Student: The target is a DUF6950 family protein from Pasteurellaceae: MRYLDWEKRLVDVIERHQNQPFLLGTLDCCQFARNCLVALSIENIPEIPNYNSLRDALSVLRELGGISGVAQYLTGKQSVSVLKAKRGDLLMIKSDDPVFNYQALAICVGNVALATGKNGPVPVNRDKWLKCWEI

The starting nanobody is: EVQLVESGGGTVQPGGSLRLSCEVSGTIINKHLMGWDRQAPGKQRELVATITPSGITDYADSVKGRFAISRDKDKNTVYLEMNNLKPEDTAVYYCDVERGGLGGVYAEISWGQGTQVTVSS

Structure prediction before any mutation:
């Protein structure tokens, strides 16, 4: 269930991440996705467990069940077809890093999704979308 | 079989610099998380630096700003440039590769034999 003004809240959190340094790759995508969910949803969104290094972070993600597991952990939901994706929904997308099983999280903003890039959120086209969690 | 061979260790004075090299065979470094660990006498092994296939680096707080991890994909070699060395950096340094990533059920880490770095006057 979303805040009444969730669209404004989502725009605001995306803007706060503009020009932010990208430090830990796909993990920054997971934290960015969580921040978006916290902004738009009235539900309690669990914290991603703490980690002190990239190796520790990979262990945490593995324990959560990979990128799909993180999405289920954050949403408490099972995935649906990407054809059902609406603005504000959580997406799993293709990425280029084999260490993260070529997967990352993103937020649907309409015709594209936003994931973290080197200097803030970047657009990801629909042909890269793999799974969706309705928010 | 994956093999990692470290070299470049030695004895230096405080404030000095060293460059460690790790030649890797049996796998391609561009597919895995590569790293350097170190172990001082009587202490547990600690992670020093890592680099992903996409070039993302991460460092222990104790070495950040002084150490730089890099790689040469053509030589299948990982480097650790160590600057402004301190006595606390004295340890055996091990190169490592973590295979499996998030795509595997388990992470499998392989280490080399290590190279000694000693910082003393």
């Amino acid at each position: 269930m979303r805040y009444l003004d969730w669209e404004k809240r989502l725009v605001d959190v995306i803007e706060r991440h503009q020009n932010q340094p990208f430090l830990l790759g796909t993990l920054d995508c997971c934290q960015f996705a969580r921040n978006c969910l916290v902004a738009l949803s009235i539900e309690n969104i669990p914290e991603i467990p703490n980690y002190n290094s990239l190796r520790d972070a990979l262990s945490v993600l593995r324990e959560l069940g990979g990128i799909s597991g993180v999405a289920q952990y954050l949403t408490g939901k099972q995935s649906v077809s990407v054809l059902k994706a609406k603005r504000g929904d959580l997406l799993m997308i293709k990425s280029d890093d084999p260490v993260f099983n070529y997967q990352a999280l993103a937020i649907c903003v309409g015709n594209v999704a936003l994931a973290t890039g080197k200097n803030g959120p970047v657009p990801v086209n629909r042909d890269k979308w793999l799974k969706c969690w309705e928010i | 079989e994956v093999q990692l061979v470290e070299s470049g260790g030695g004895t230096v004075q405080p404030g000095g610099s060293l460059r460690l090299s790790c030649e890797v065979s049996g796998t391609i470094i561009n597919k895995h998380l590569m790293g350097w660990d170190r172990q001082a006498p009587g202490k547990q092994r600690e992670l020093v630096a890592t680099i992903t296939p996409s070039g993302i680096t991460d460092y222990a707080d104790s070495v950040k700003g002084r150490f730089a991890i890099s790689r040469d994909k053509d030589k299948n070699t990982v480097y650790l440039e160590m600057n402004n060395l301190k006595p606390e950096d004295t340890a055996v340094y091990y190169c490592d590769v973590e295979r499996g990533g998030l795509g595997g059920v388990y992470a499998e880490i392989s280490w080399g034999q290590g190279t000694q770095v000693t910082v003393s006057s």

All structures and binding outcomes here are computed rather than measured.

What does G101D/A107K do to the binder?

Tutor: In CDR3, G101's backbone hydrogen-bonds to target R62, which A107 grazes. Predicted binding is reduced, and no reliable pose emerges. The loop may need glycine's flexibility, but either swap could be responsible.

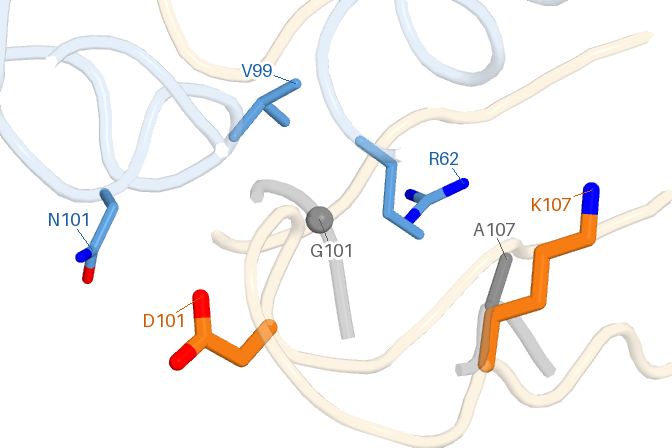
G101D/A107K overlaid on the earlier pose near target R62, V99 and N101, with old side chains gray, new ones orange and target residues blue. Dashes in these pictures mark polar contacts in a single prediction; only those that persist from model to model count as bonds in the text.

Student: What about G103N?

Tutor: G103 only brushes target N101. The swap brings a large predicted loss, with no dependable pose. So faint a contact doesn't explain that; perhaps asparagine disturbs this version of the loop.

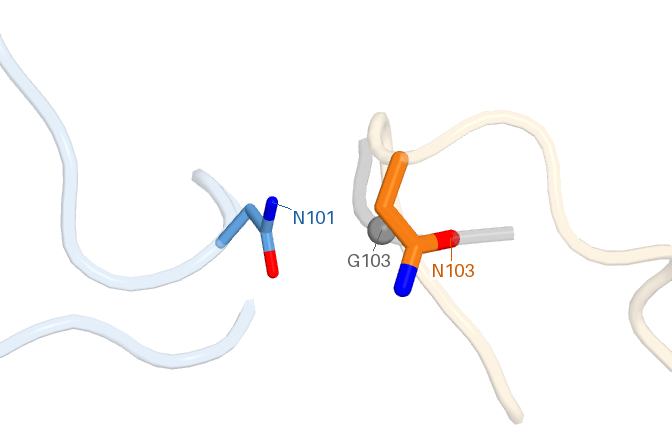
G103N on the earlier pose, beside target N101.

Student: And L33F/D96A?

Tutor: Binder L33 rests against target L54, and binder D96 forms a salt bridge with target R55. This mutant ranks far lower and cannot be confidently placed. Crowding by phenylalanine or removal of the charge pair could be the cause.

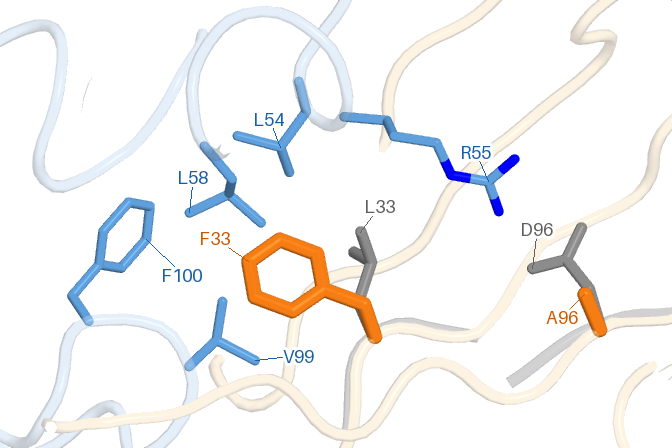
L33F/D96A on the earlier pose, near target L54, R55 and L58.

Student: How does L102P fare?

Tutor: L102 nestles among target L58, L61, R62, I67 and F100, and shares a backbone hydrogen bond with V99. Proline is predicted to be severely damaging, leaving the pose uncertain. It lacks a backbone NH and probably fills this largely hydrophobic patch poorly.

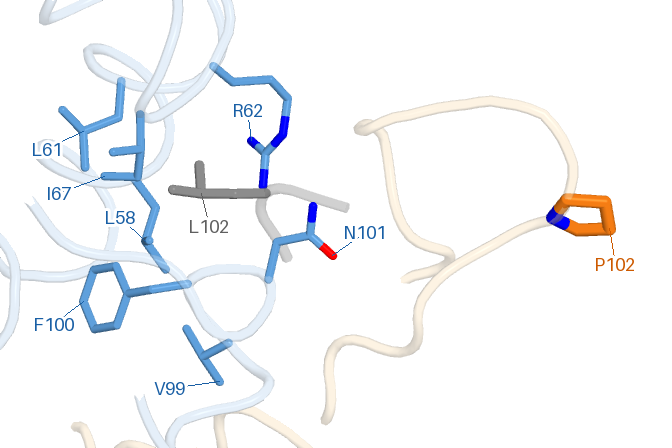
L102P on the earlier pose, among target L61, I67, V99 and F100.

Student: What happens with D58S/V105T?

Tutor: Binder D58 contacts target L24 and L54, hydrogen-bonding to the latter's backbone, while V105 skims target R62. The result is a predicted loss, without a trustworthy pose. Serine may be too short for that bond, though its effect isn't isolated.

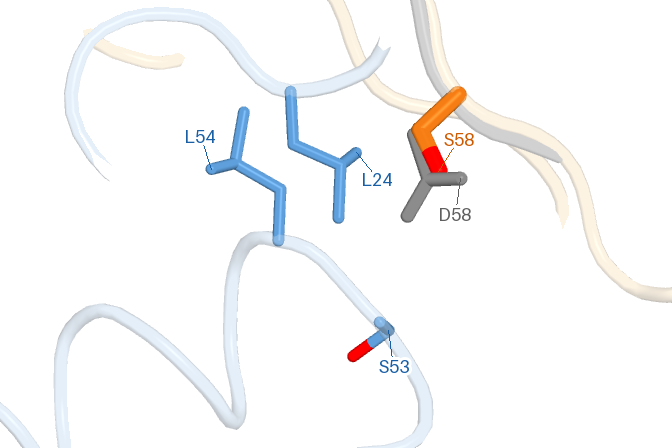
D58S on the earlier pose, near target L24, S53 and L54.

Student: And V105P?

Tutor: That replaces the same valine at the edge of target R62. Predicted binding is greatly improved, making this the current lead. Proline also just skims R62, and binder I56 loses contact with target L24, so contacts don't explain the gain. Proline may stiffen CDR3 in a useful shape.

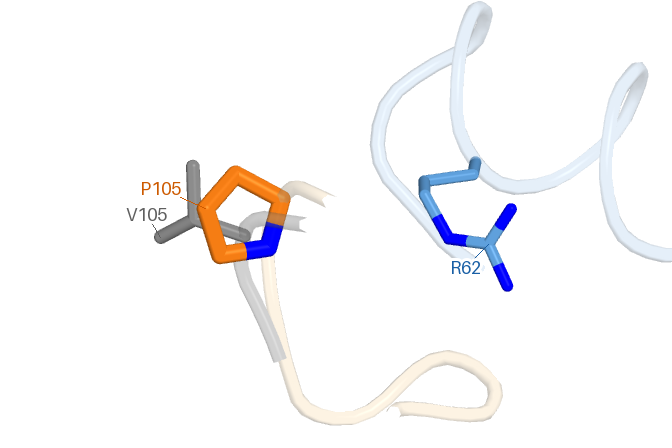
V105P beside target R62.

Student: What does H32N/G103N do on that background?

Tutor: H32 lightly touches target V99, as G103 does target N101. The mutant is a far poorer predicted binder, with no reliable pose. G103N was harmful alone and may be again, but H32N could contribute.

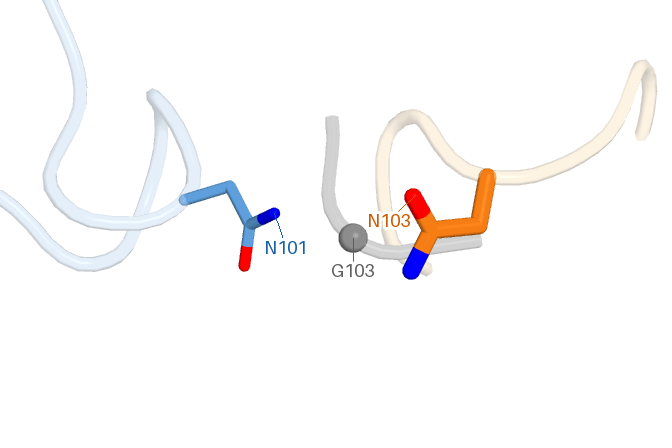
G103N overlaid on the earlier pose, near target N101.

Student: How about K31I?

Tutor: K31, in CDR1, grazes target P98, V99 and Y102. Predicted binding is sharply reduced, and the placement is uncertain. Those marginal contacts offer little explanation; a branched hydrophobic residue might alter the loop.

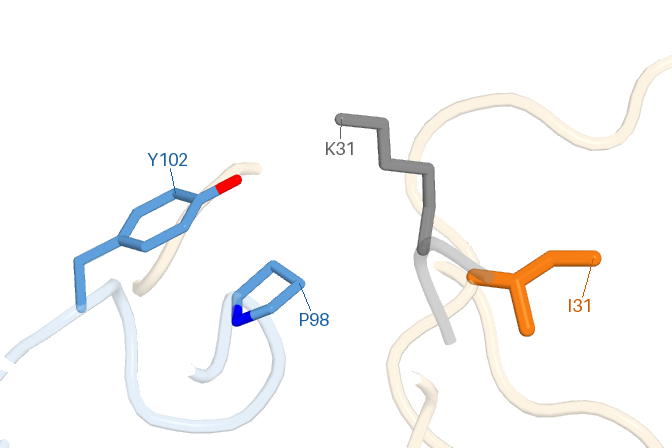
K31I on the earlier pose, near target P98 and Y102.

Student: And together, K31I/H32N?

Tutor: Both original residues lie loosely against target V99. The pair ranks far below the current lead. I31 has no consistent contact, and N32 brushes target L58, R62, P98 and V99. Binder D37 loses its salt bridge to target R55, L47 its packing there, and T52 its hydrogen bond to target D97. That suggests a shift reaching well beyond CDR1.

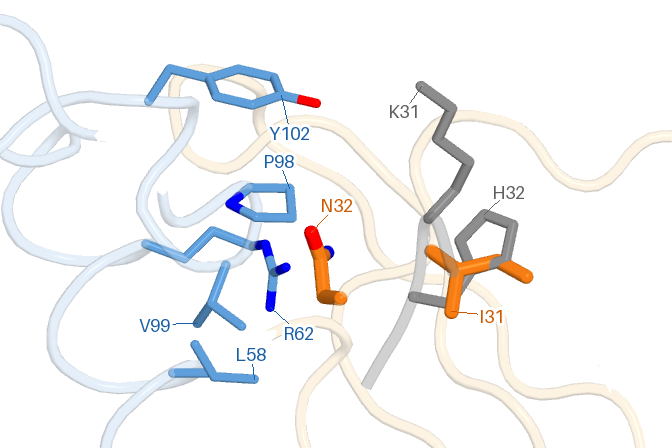
K31I/H32N near target L58, R62, P98, V99 and Y102.

Student: What comes of G103N/G104D?

Tutor: These glycines barely reach target N101 and R62, respectively. The pair gives a predicted gain and joins V105P in the current lead. Both new residues still touch only lightly, but binder G100 gains a backbone hydrogen bond to R62. Binder L102 picks up target G66 while losing L58, R62 and the V99 bond. The loop seems to resettle, perhaps with aspartate attracted to arginine. G103N's effect apparently depends on its neighbors.

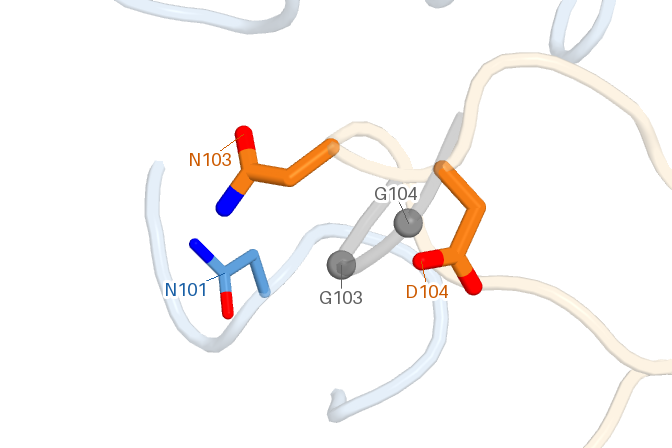
G103N/G104D with target N101.

Student: What about G100P?

Tutor: G100 makes that new backbone bond to target R62. The swap causes a large predicted loss. Proline keeps the bond, although binder S54 loses its backbone bond to target D97. Local contacts don't account for the drop; loop strain might.

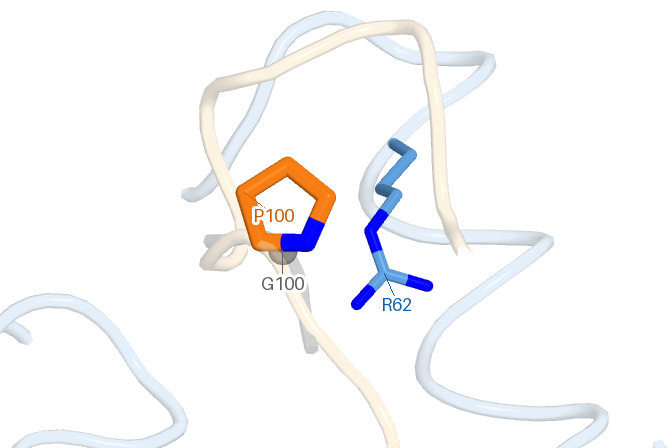
G100P beside target R62.

Student: And T57L/L102I?

Tutor: T57, in CDR2, grazes target L23, while L102 sits against target L61, G66, I67 and F100. The pair is predicted to be advantageous, and both enter the current lead. L57 makes no lasting contact. I102 keeps leucine's partners and regains the backbone bond to target V99, while binder A107 now leans on target R62. Isoleucine may fit better, but neither swap is tested alone.

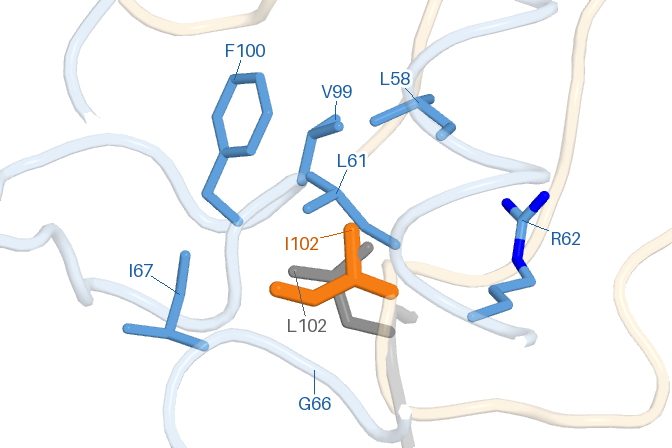
L102I among target L61, G66, I67, V99 and F100.

Student: How does I102R compare?

Tutor: I102 occupies that patch around target L61 and F100. With arginine, the mutant ranks far lower and has no convincing pose. Burying a long, charged side chain among nonpolar groups is probably costly.

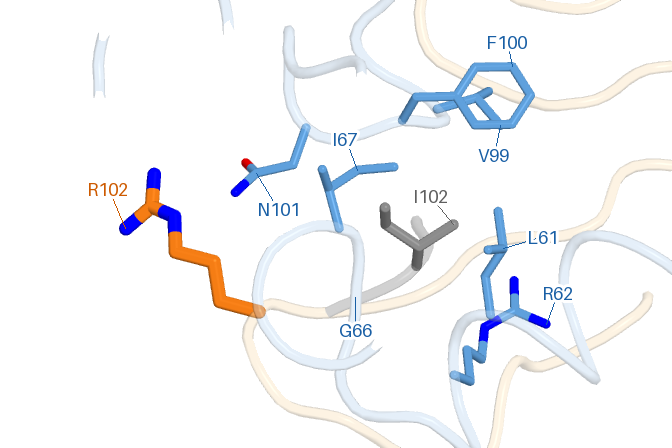
I102R on the earlier pose, near target L61, R62, I67 and F100.

Student: What does D58T/G101T do?

Tutor: Binder D58 touches target L24, S53 and L54 and bonds to L54's backbone; G101's backbone bonds to target R62. Predicted binding is greatly reduced. T58 retains the L24 and L54 packing but loses S53 and the hydrogen bond. T101 keeps its bond, yet binder G100 loses its R62 bond and A107 its R62 packing, while binder P53 gains target D97. Either swap could explain the loss.

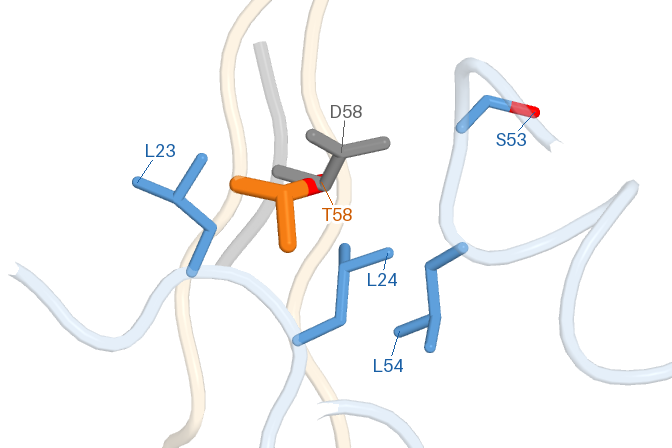
D58T near target L23, L24, S53 and L54.

Student: And I102V?

Tutor: I102 contacts target L61, G66, I67 and F100. Valine is predicted to be tolerated, ranking about the same, so the current lead keeps isoleucine. V102 loses I67 but retains the others and the bond to target V99, and binder D104 gains a backbone bond to target R62. A smaller branched hydrophobe seems sufficient.

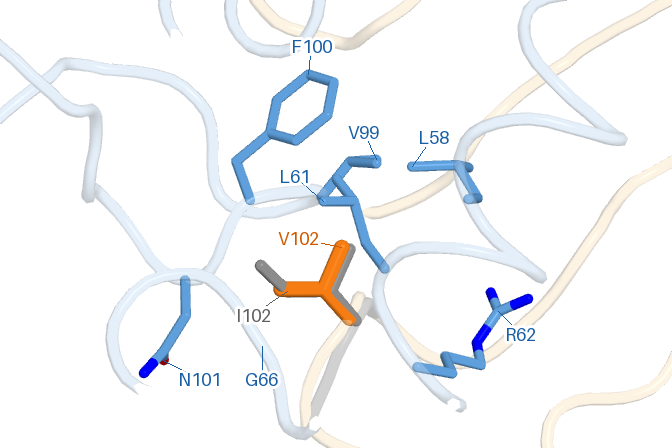
I102V among target L61, G66, V99 and F100.

Student: What about G100W/A107D?

Tutor: Both original residues engage target R62, G100 through its backbone and A107 by packing. This is a far poorer predicted binder, with no reliable placement. Tryptophan may crowd the loop, or aspartate may fit badly despite its complementary charge.

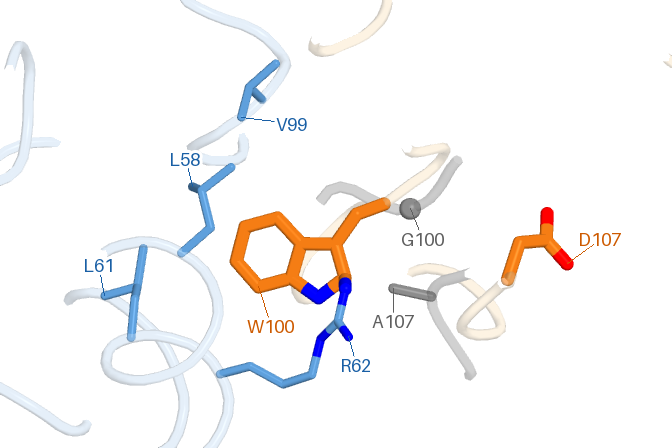
G100W/A107D on the earlier pose, near target L58, L61, R62 and V99.

Student: Which design is best overall?

Tutor: The one carrying T57L/L102I/G103N/G104D/V105P, a far better predicted binder than the start, with a confidently modelled interface: EVQLVESGGGTVQPGGSLRLSCEVSGTIINKHLMGWDRQAPGKQRELVATITPSGILDYADSVKGRFAISRDKDKNTVYLEMNNLKPEDTAVYYCDVERGGINDPYAEISWGQGTQVTVSS

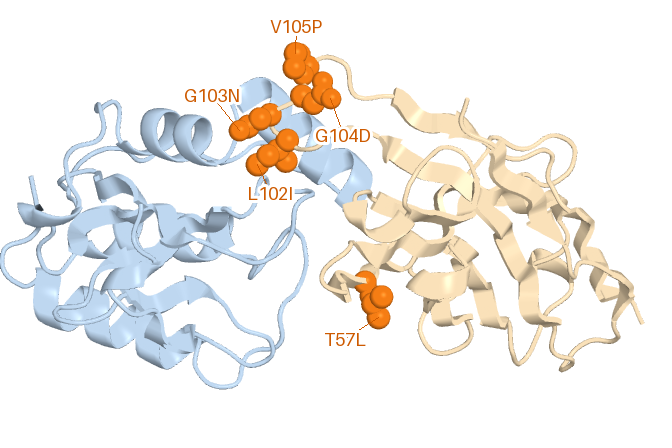
The final complex, with the target pale blue, the binder pale orange and side chains that differ from the start as orange spheres.

Student: So what does this target want from a binder?

Tutor: The predictions favor acidic partners for its helical arginines: binder D37 and D96 for target R55, and binder E98 for target R62. Hydrophobic binder residues L33, L47 and I109 also lie against R55. Binder position 102 suits an aliphatic side chain, such as isoleucine or valine, facing target L61 and F100. In CDR2, the favored design has D58 bonding to target L54's backbone, the small polar T52 and S54 bonding to target D97, and P53 against target P98 and V99.

CDR3's shape appears to matter too. The predictions favor glycines at binder 100 and 101, whose backbones hold target R62, along with proline at 105 and N103 paired with D104. They disfavor proline at 100 or 102, arginine at 102, isoleucine at 31, and G103N without G104D. Replacing binder D58 or D96 also looks risky, though that evidence comes only from paired swaps.